The starting design is an antibody Fv directed at an HTH luxR-type domain-containing protein, of which the sequence here may be a single domain. All structures and effects on binding described here are computed, not measured.

Target: MSSKTPHEHRQTRDIVLSDRERQYLGLVARGKHPSHVALITGADETEVKDTLERVRNRLGAANLLNAVSIALLRGLIEQDA

Starting design: VH: QVQLQESGPGLVKPSETLSLTCTVSGFSISSYHVHWVRQAPGKGLEWLGVISSSGKTGYNTPFTSRLTISVDTSKNQFSLKLSSVTAADTAVYYCARINKFTLDHWGQGTLVTVSS VL: EIVLTQSPDFQSVTPKEKVTITCRASQSVYNLLHWYQQKPDQSPKLLIKHASTLESGIPSRFSGSGSGTDFTLTINSLEAEDAATYYCQQGFDLPSTFGQGTKLEIK

Binder residues carry H: or L: for the heavy or light chain, and target residues have no prefix. Numbering is sequential along each chain, not by an antibody scheme.

The Fv sits on a largely helical surface. H:His33, H:Val50, H:Phe101 and L:Leu94 gather around the stretch from Ala38 to Gly42, where a helix ends. L:Phe92 lies against Leu27 and Arg30, L:Tyr30 against Ile77 and Glu78, and L:Leu32 against Gln23. Salt bridges join H:Lys56 to Glu45 and L:Asp93 to Lys32. This design is the first reference, and any candidate that improves on the reference replaces it.

## Candidate 1

H:Phe101Tyr/L:Tyr30Thr/L:Gly91Asp on the target: predicted impairment. In the reference, H:Phe101 rests on Gln23 and Thr41, L:Tyr30 hydrogen-bonds to the Glu78 backbone, and the L:Gly91 backbone bonds to Gln23. The candidate cannot be placed reliably. Losing a ring at L:30 or adding polar groups near the interface center could be responsible, but the effects cannot be separated.

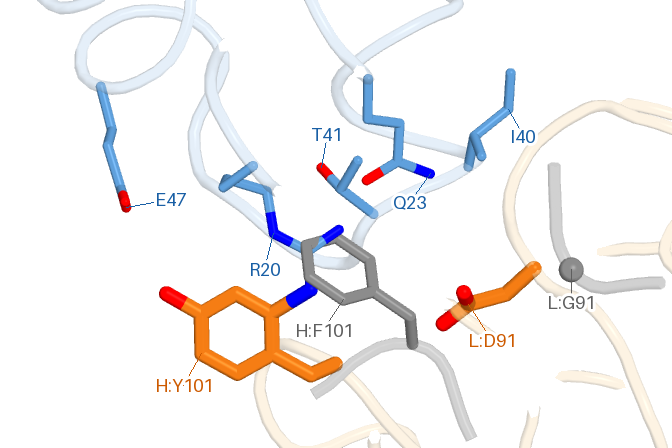
H:Phe101Tyr and L:Gly91Asp near Gln23, Ile40 and Thr41, with old side chains gray, new ones orange and target residues blue. Only one of the repeated predictions is pictured each time, with dashes for its possible hydrogen bonds; a bond that most other predictions lack is treated as absent in the text.

## Candidate 2

Due to H:His33Gly/L:Gly91Asn/L:Leu94Arg, the modelled interaction is undermined. H:His33 normally contacts Ala38, Leu39 and Gly42, while L:Leu94 covers Leu39 and Ile40. No dependable pose emerges. Arginine seems a poor match for that hydrophobic pair, although it is not tested alone.

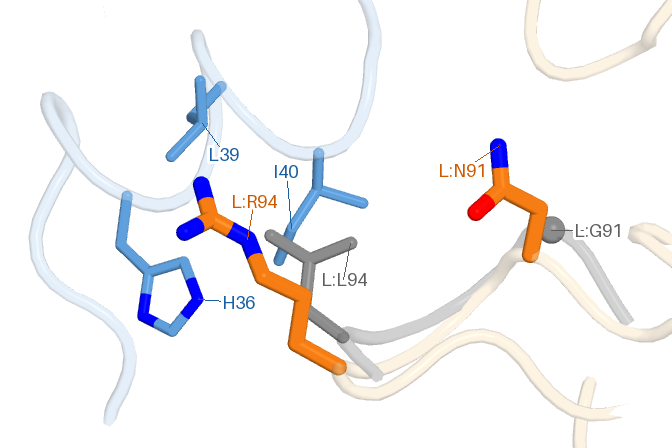
L:Leu94Arg and L:Gly91Asn, laid onto the reference pose, with His36, Leu39 and Ile40.

## Candidate 3

Built from the reference, the L:Ala51Lys/L:Gly91Ser variant is predicted to be the stronger binder. Neither residue at L:51 holds a steady contact, and L:Ser91 gives up the backbone bond to Gln23 while only grazing Ile40.

The benefit seems indirect, through a shift in pose. H:His33 gains a bond to the Ala43 backbone, H:Ile98 meets Thr41, and H:Lys100 pairs with Thr41 backbone to backbone. The bonds from L:Gln27 to Arg30 and L:Ser28 to Glu78 are lost. Both edits carry forward.

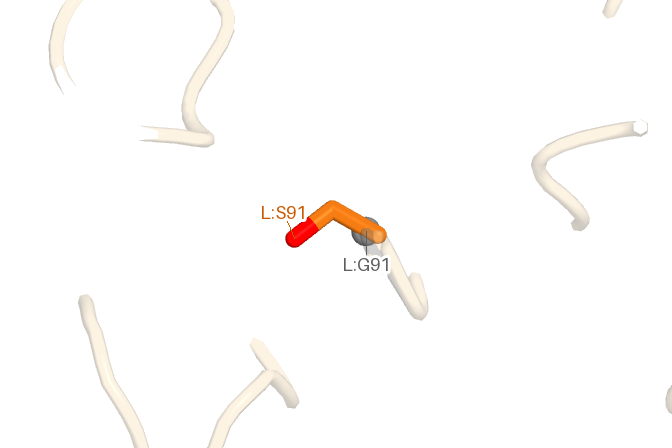
L:Gly91Ser, with the old binder laid onto the new pose and no target residue near enough to draw.

## Candidate 4

Variant H:Ser31His/H:Phe101Leu/L:Asp93Ser gives a predicted affinity loss. H:His31 only brushes Arg20 and Glu47. H:Leu101 still packs against Leu27 and Thr41 and adds Gln23 and Ile40, but the backbone pairing of CDR-H3 with Thr41 disappears. L:Ser93 reduces the Lys32 salt bridge to a hydrogen bond. The weakened polar contacts plausibly outweigh the added packing.

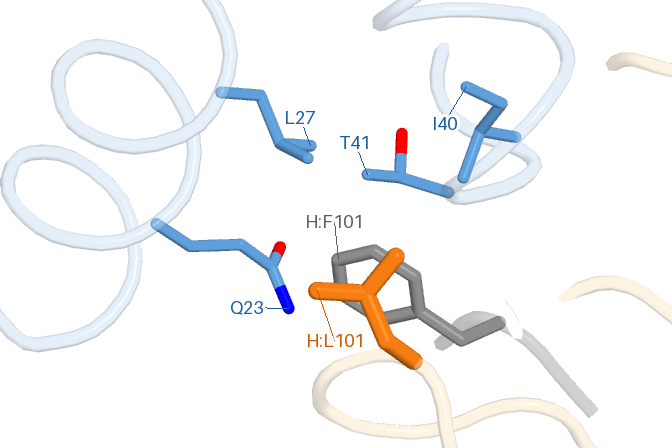
H:Phe101Leu among Gln23, Leu27, Ile40 and Thr41.

## Candidate 5

H:Ile98Trp/L:Asn31Trp on the target: predicted impairment. H:Trp98 stays on Thr41 and bonds to its backbone, but leaves Gly42. L:Trp31 reaches Asp19, Arg22 and Gln23, where asparagine has no lasting contact. However, the pose shifts, and H:His33 and H:Lys100 lose their bonds to the target backbone. The bulky rings may make their own contacts at the expense of the fit around the helix end.

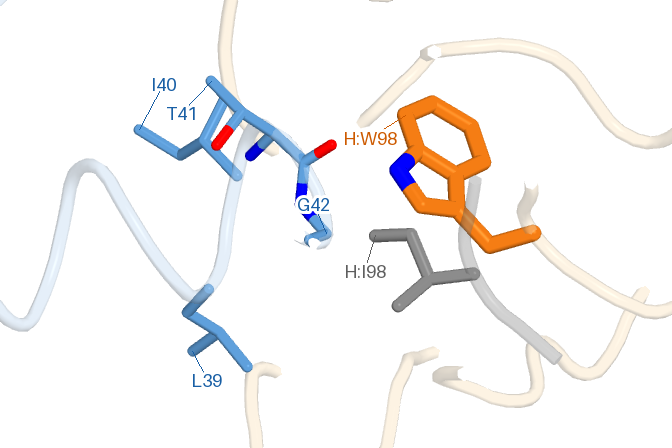
H:Ile98Trp beside Leu39, Ile40, Thr41 and Gly42.

## Candidate 6

With H:His33Gln, the predicted strength of the interaction is essentially undisturbed. Glutamine keeps the Gly42 contact and the bond to the Ala43 backbone, while dropping histidine's contacts with Ala38 and Leu39. This suggests that the ring contributes little overall. The edit is not kept.

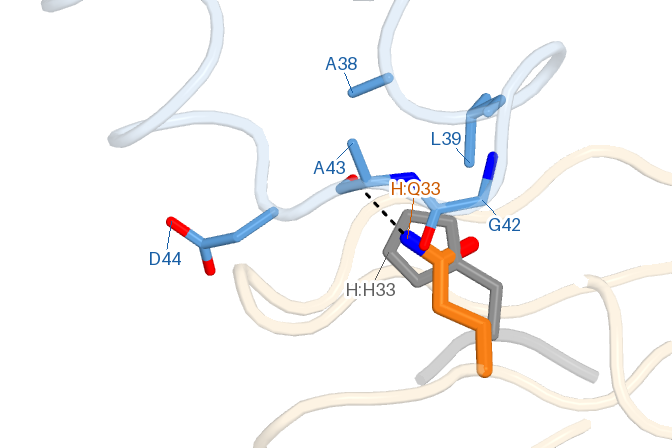
H:His33Gln with Ala38, Leu39, Gly42 and Ala43.

## Candidate 7

The H:His33Gly/H:Ser52Thr/H:Ile98Val variant is computed to bind more strongly than the reference. H:Gly33 gives up the histidine's hydrogen bonds. H:Thr52 in CDR-H2 packs against Leu39 and Gly42, whereas serine hardly reaches Leu39, and H:Val98 retains Thr41 and Gly42.

The pose shifts, and H:Phe101 gains Gln23, Tyr24 and Ile40, although the H:Lys56 salt bridge is lost. Smaller side chains at H:33 and H:98 may let the phenyl ring settle deeper. H:His33Gly also appears in the weaker candidate 2, so the credit belongs to the combination. All three edits carry forward.

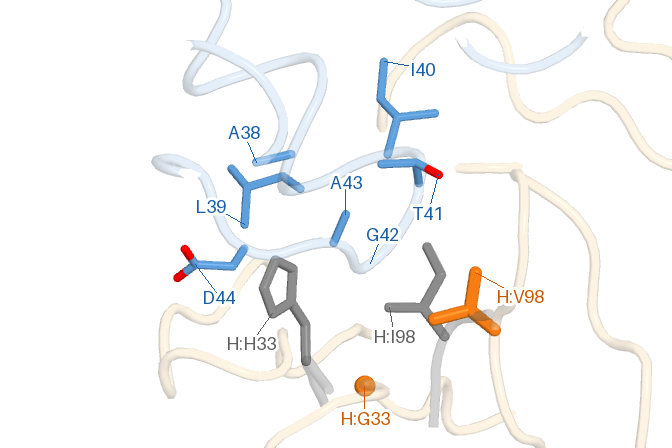
H:Ile98Val and H:His33Gly along the target stretch from Ala38 to Asp44.

## Candidate 8

Variant H:Thr52Gln/H:Phe101Trp/L:Asn31Arg gives a large predicted affinity loss. In the reference, H:Phe101 fills a pocket made by Gln23, Tyr24, Leu27, Val37, Ile40 and Thr41, H:Thr52 sits at the helix end, and L:Asn31 bonds to Gln23. Each replacement is larger, so crowding is a reasonable guess, but there is no trustworthy pose to confirm it.

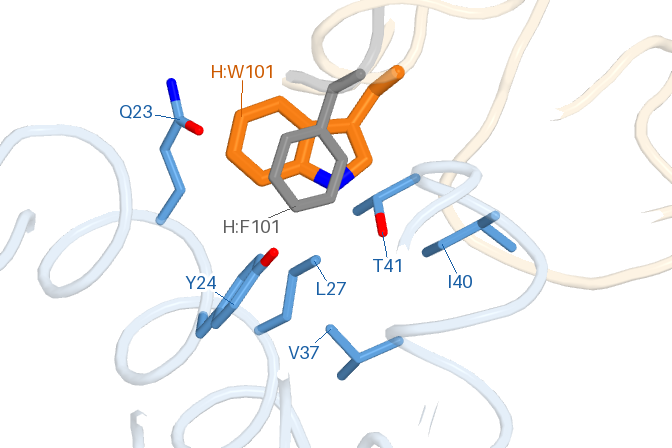
H:Phe101Trp with Gln23, Tyr24, Leu27, Val37, Ile40 and Thr41.

## Candidate 9

H:Thr52Trp on the target: predicted impairment. Tryptophan keeps Gly42, trades Leu39 for Ile40 and Thr41, and bonds to the Thr41 backbone. As the pose moves, H:Val98 leaves Thr41, H:Phe101 loses Tyr24 and Ile40, and H:Lys100 approaches the like-charged Arg22. Bulk at H:52 apparently levers CDR-H3 out of its seat.

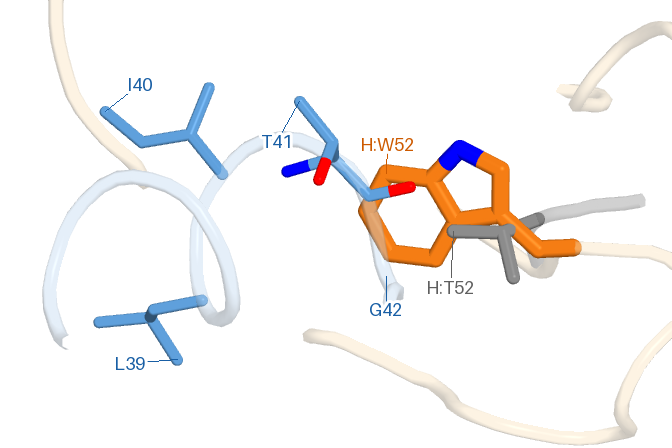
H:Thr52Trp near Leu39 to Gly42, with the old binder laid onto the new pose.

## Candidate 10

Due to H:Ser53Glu/L:Tyr30Glu, the modelled interaction is severely undermined. In the reference, H:Ser53 bonds to the Asp44 backbone, and L:Tyr30 lies across Gly26, Arg30 and Glu78. The candidate's placement is uncertain. Both edits put a negative charge near an acidic target residue, so repulsion may compound the loss of the ring.

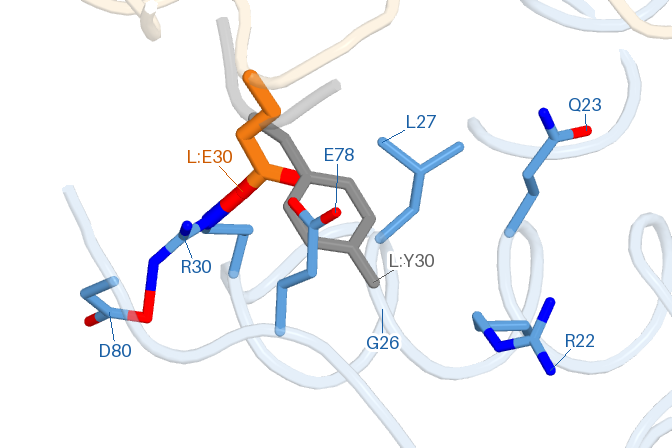
L:Tyr30Glu with Gly26, Arg30, Glu78 and Asp80.

## Candidate 11

Built from the reference, the H:Tyr32Leu/L:Leu32Arg/L:Phe92Tyr variant is predicted to be much the weaker binder. H:Tyr32 only skims Gly42, but L:Leu32 covers Gln23 and Leu27, and L:Phe92 covers Leu27, Arg30 and Lys32. Adding a charge and a hydroxyl around Leu27 may spoil that hydrophobic patch. Without a reliable pose, the cause stays open.

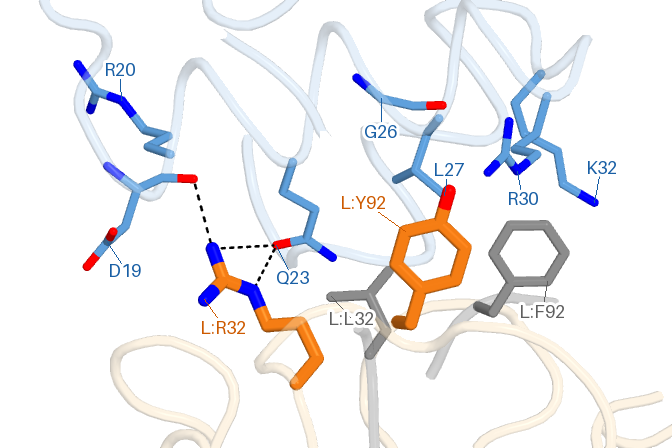
L:Phe92Tyr and L:Leu32Arg with Gln23, Leu27, Arg30 and Lys32.

## Candidate 12

Variant L:Tyr30Asn/L:Ser91Phe/L:Phe92Gln brings a large loss of predicted affinity. It replaces the rings that flank Arg30 with amides, and puts a large ring where L:Ser91 just reaches Ile40. The model settles on no clear arrangement. Lost aromatic packing and crowding at L:91 are both possible explanations.

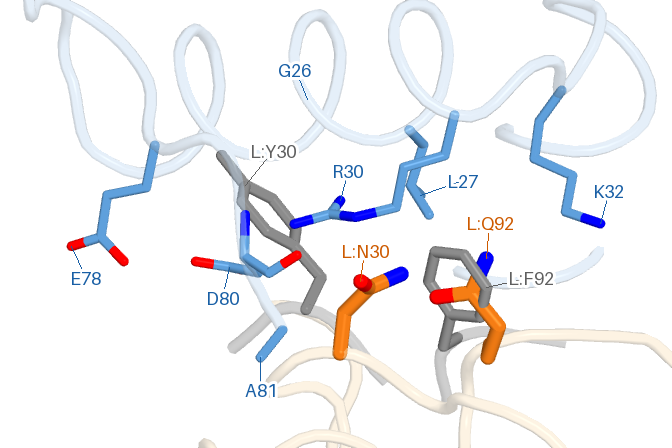
L:Tyr30Asn and L:Phe92Gln with Gly26, Leu27, Arg30, Lys32 and Glu78.

## Candidate 13

H:Gly58Leu/L:Leu32Tyr/L:Asp93Glu on the target: large predicted impairment. H:Leu58 makes fuller contact with Leu39, but L:Tyr32 keeps only Leu27, and L:Glu93 fails to hold the Lys32 salt bridge despite having the same charge. H:Phe101 loses its backbone bond to Thr41, and L:Tyr30 slips from Gly26 and Glu78 toward Asp80. Side-chain length seems to matter here, and a restored salt bridge from H:Lys56 to Glu45 does not compensate.

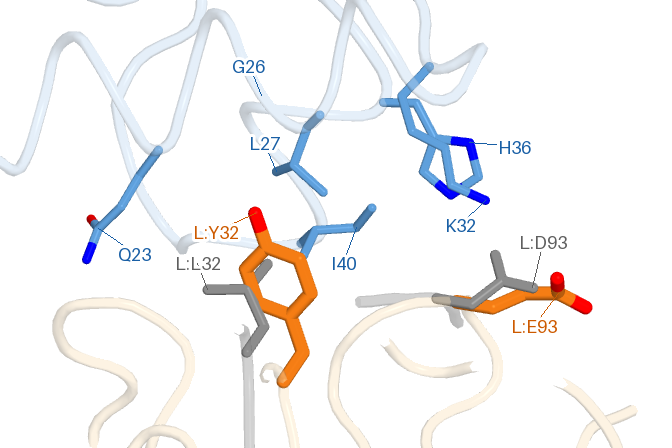
L:Leu32Tyr and L:Asp93Glu with Gln23, Leu27, Lys32 and His36.

## Candidate 14

Due to H:Val50Glu/H:Thr57Met/H:Val98Gly, the computed interaction is greatly weakened. H:Val50 and H:Thr57 lie at the edge of Leu39 in the reference, and H:Val98 rests on Thr41 and Gly42. No credible pose is found. Glutamate may bury a charge beside Leu39, and glycine may leave a gap against Thr41.

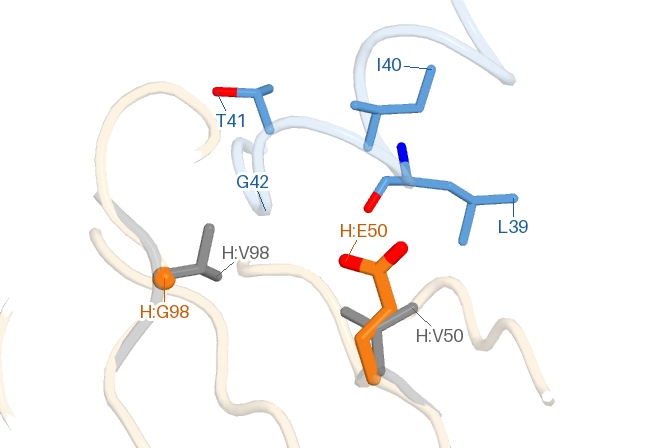
H:Val98Gly and H:Val50Glu, laid onto the reference pose, with Leu39 to Gly42.

## Candidate 15

The H:Gly33Asp/H:Phe101Tyr/L:Tyr30Arg variant is expected to bind far more weakly than the reference. Its pose is unresolved, so only the old contacts offer clues. Aspartate adds charge close to Gly42, tyrosine brings a hydroxyl to a mostly nonpolar pocket, and arginine replaces a ring lying on the positive Arg30. Candidate 1 also combines H:Phe101Tyr with the loss of L:Tyr30, so neither candidate isolates those edits.

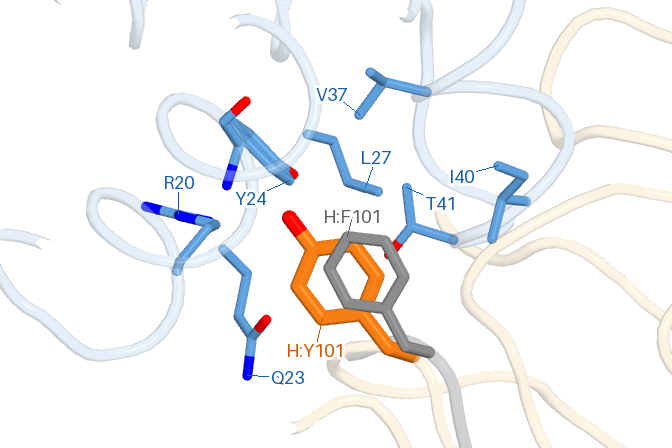
H:Phe101Tyr, laid onto the reference pose, with Tyr24, Leu27, Val37, Ile40 and Thr41.

## Candidate 16

Variant H:Lys100Ile gives a large predicted affinity gain. The lysine in CDR-H3 makes only glancing contact with Thr41, whereas isoleucine packs against Asp19, Arg20 and Gln23. Its branched, nonpolar side chain probably suits the aliphatic parts of these polar residues, and removing a positive charge near Arg20 and Arg22 may help. Elsewhere, L:Asn31 gains a hydrogen bond to Glu78, and L:Leu32 leaves Gln23. The edit carries forward.

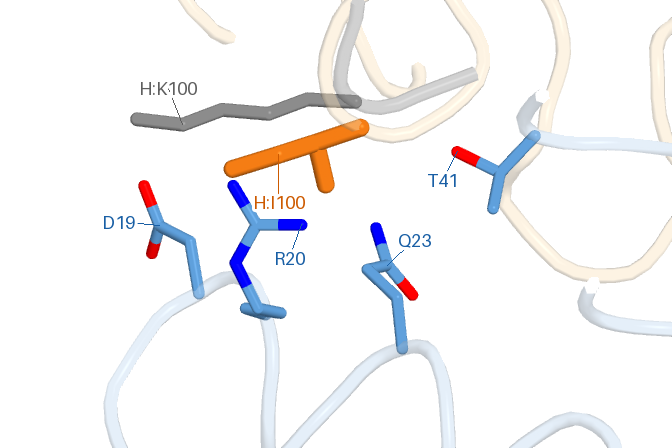
H:Lys100Ile with Asp19, Arg20, Gln23 and Thr41.

## Candidate 17

L:Ser28Lys on the target: large predicted impairment. Neither side chain at this CDR-L1 position touches the target consistently, so local contacts do not explain the result. Farther away, H:Phe101 loses Val37 and its bond to Thr41, and L:Tyr30 loses Gly26. New polar contacts from H:Ser54 to Asp44 and H:Lys56 to Glu45 apparently count for less.

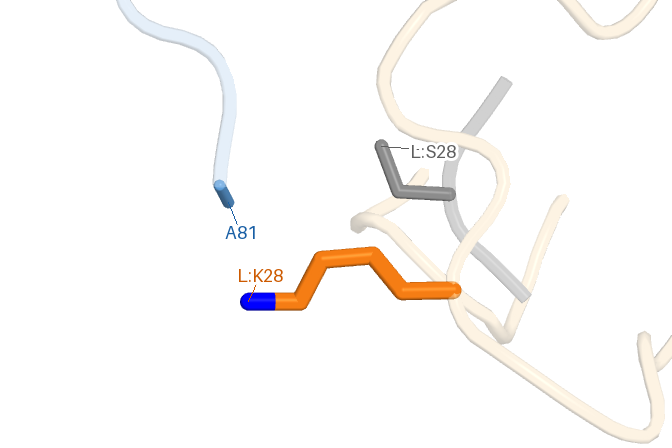
L:Ser28Lys with Ala81.

## Candidate 18

Due to L:Lys51Asn, the predicted interaction is undermined. Although L:Lys51 has no steady partner when first introduced, it forms a salt bridge with Glu78 in the current reference. The shorter, neutral asparagine makes no lasting contact, and a new bond from L:Asp93 to His36 does not make up the difference. The salt bridge thus appears useful, and lysine stays.

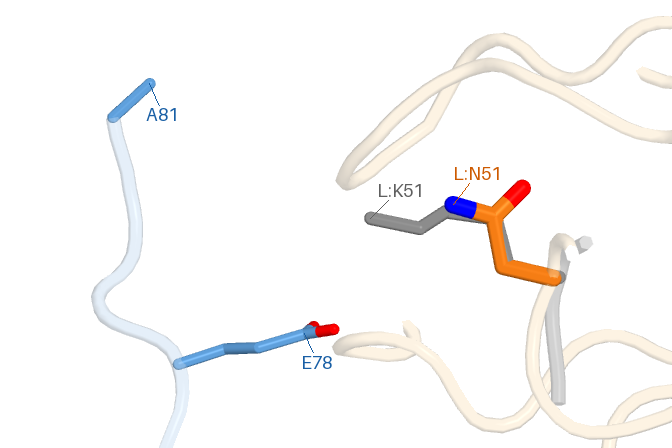
L:Lys51Asn with Glu78 and Ala81.

## Final design

The overall best is candidate 16, which carries H:His33Gly/H:Ser52Thr/H:Ile98Val/H:Lys100Ile/L:Ala51Lys/L:Gly91Ser. It is predicted to bind far better than the starting design, and its interface is modelled with confidence.

Final sequence: VH: QVQLQESGPGLVKPSETLSLTCTVSGFSISSYGVHWVRQAPGKGLEWLGVITSSGKTGYNTPFTSRLTISVDTSKNQFSLKLSSVTAADTAVYYCARVNIFTLDHWGQGTLVTVSS VL: EIVLTQSPDFQSVTPKEKVTITCRASQSVYNLLHWYQQKPDQSPKLLIKHKSTLESGIPSRFSGSGSGTDFTLTINSLEAEDAATYYCQQSFDLPSTFGQGTKLEIK

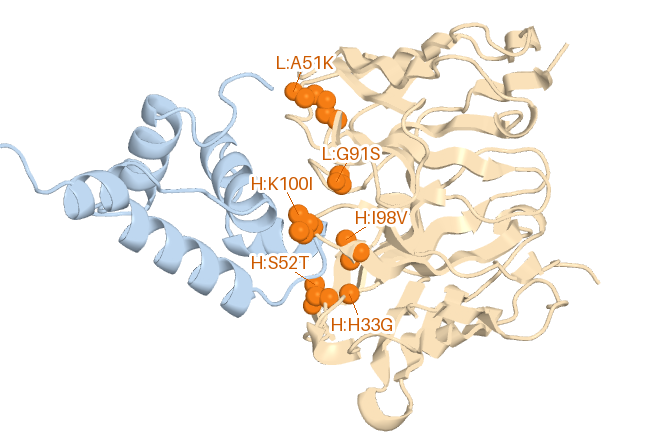
The final complex, with the target pale blue, the binder pale orange and side chains that differ from the start as orange spheres.

## What the target wants

The predictions favor a nonpolar CDR-H3, with H:Phe101 in the pocket lined by Tyr24, Leu27, Val37 and Ile40, and H:Ile100 against Asp19, Arg20 and Gln23. Around the helix end from Leu39 to Gly42, they favor the compact combination of H:Gly33, H:Thr52 and H:Val98, supported by hydrogen bonds to the target backbone and by hydrophobic H:Val50 and L:Leu94.

On the light chain, the favored design keeps aromatic L:Tyr30 and L:Phe92 around Arg30, and L:Leu32 on Leu27. Matched charges pair L:Lys51 with Glu78 and L:Asp93 with Lys32. Single edits support the choices at H:52, H:100, L:28 and L:51, while the rest are inferred from contacts and combined edits.

The predictions argue against bulk at H:52 and H:98, replacing H:Phe101 or the light-chain rings around Arg30, charges beside the hydrophobic patches, acids facing Asp44 or Glu78, and lysine at L:28. New peripheral contacts do not appear to pay when they come with a looser fit for H:Phe101.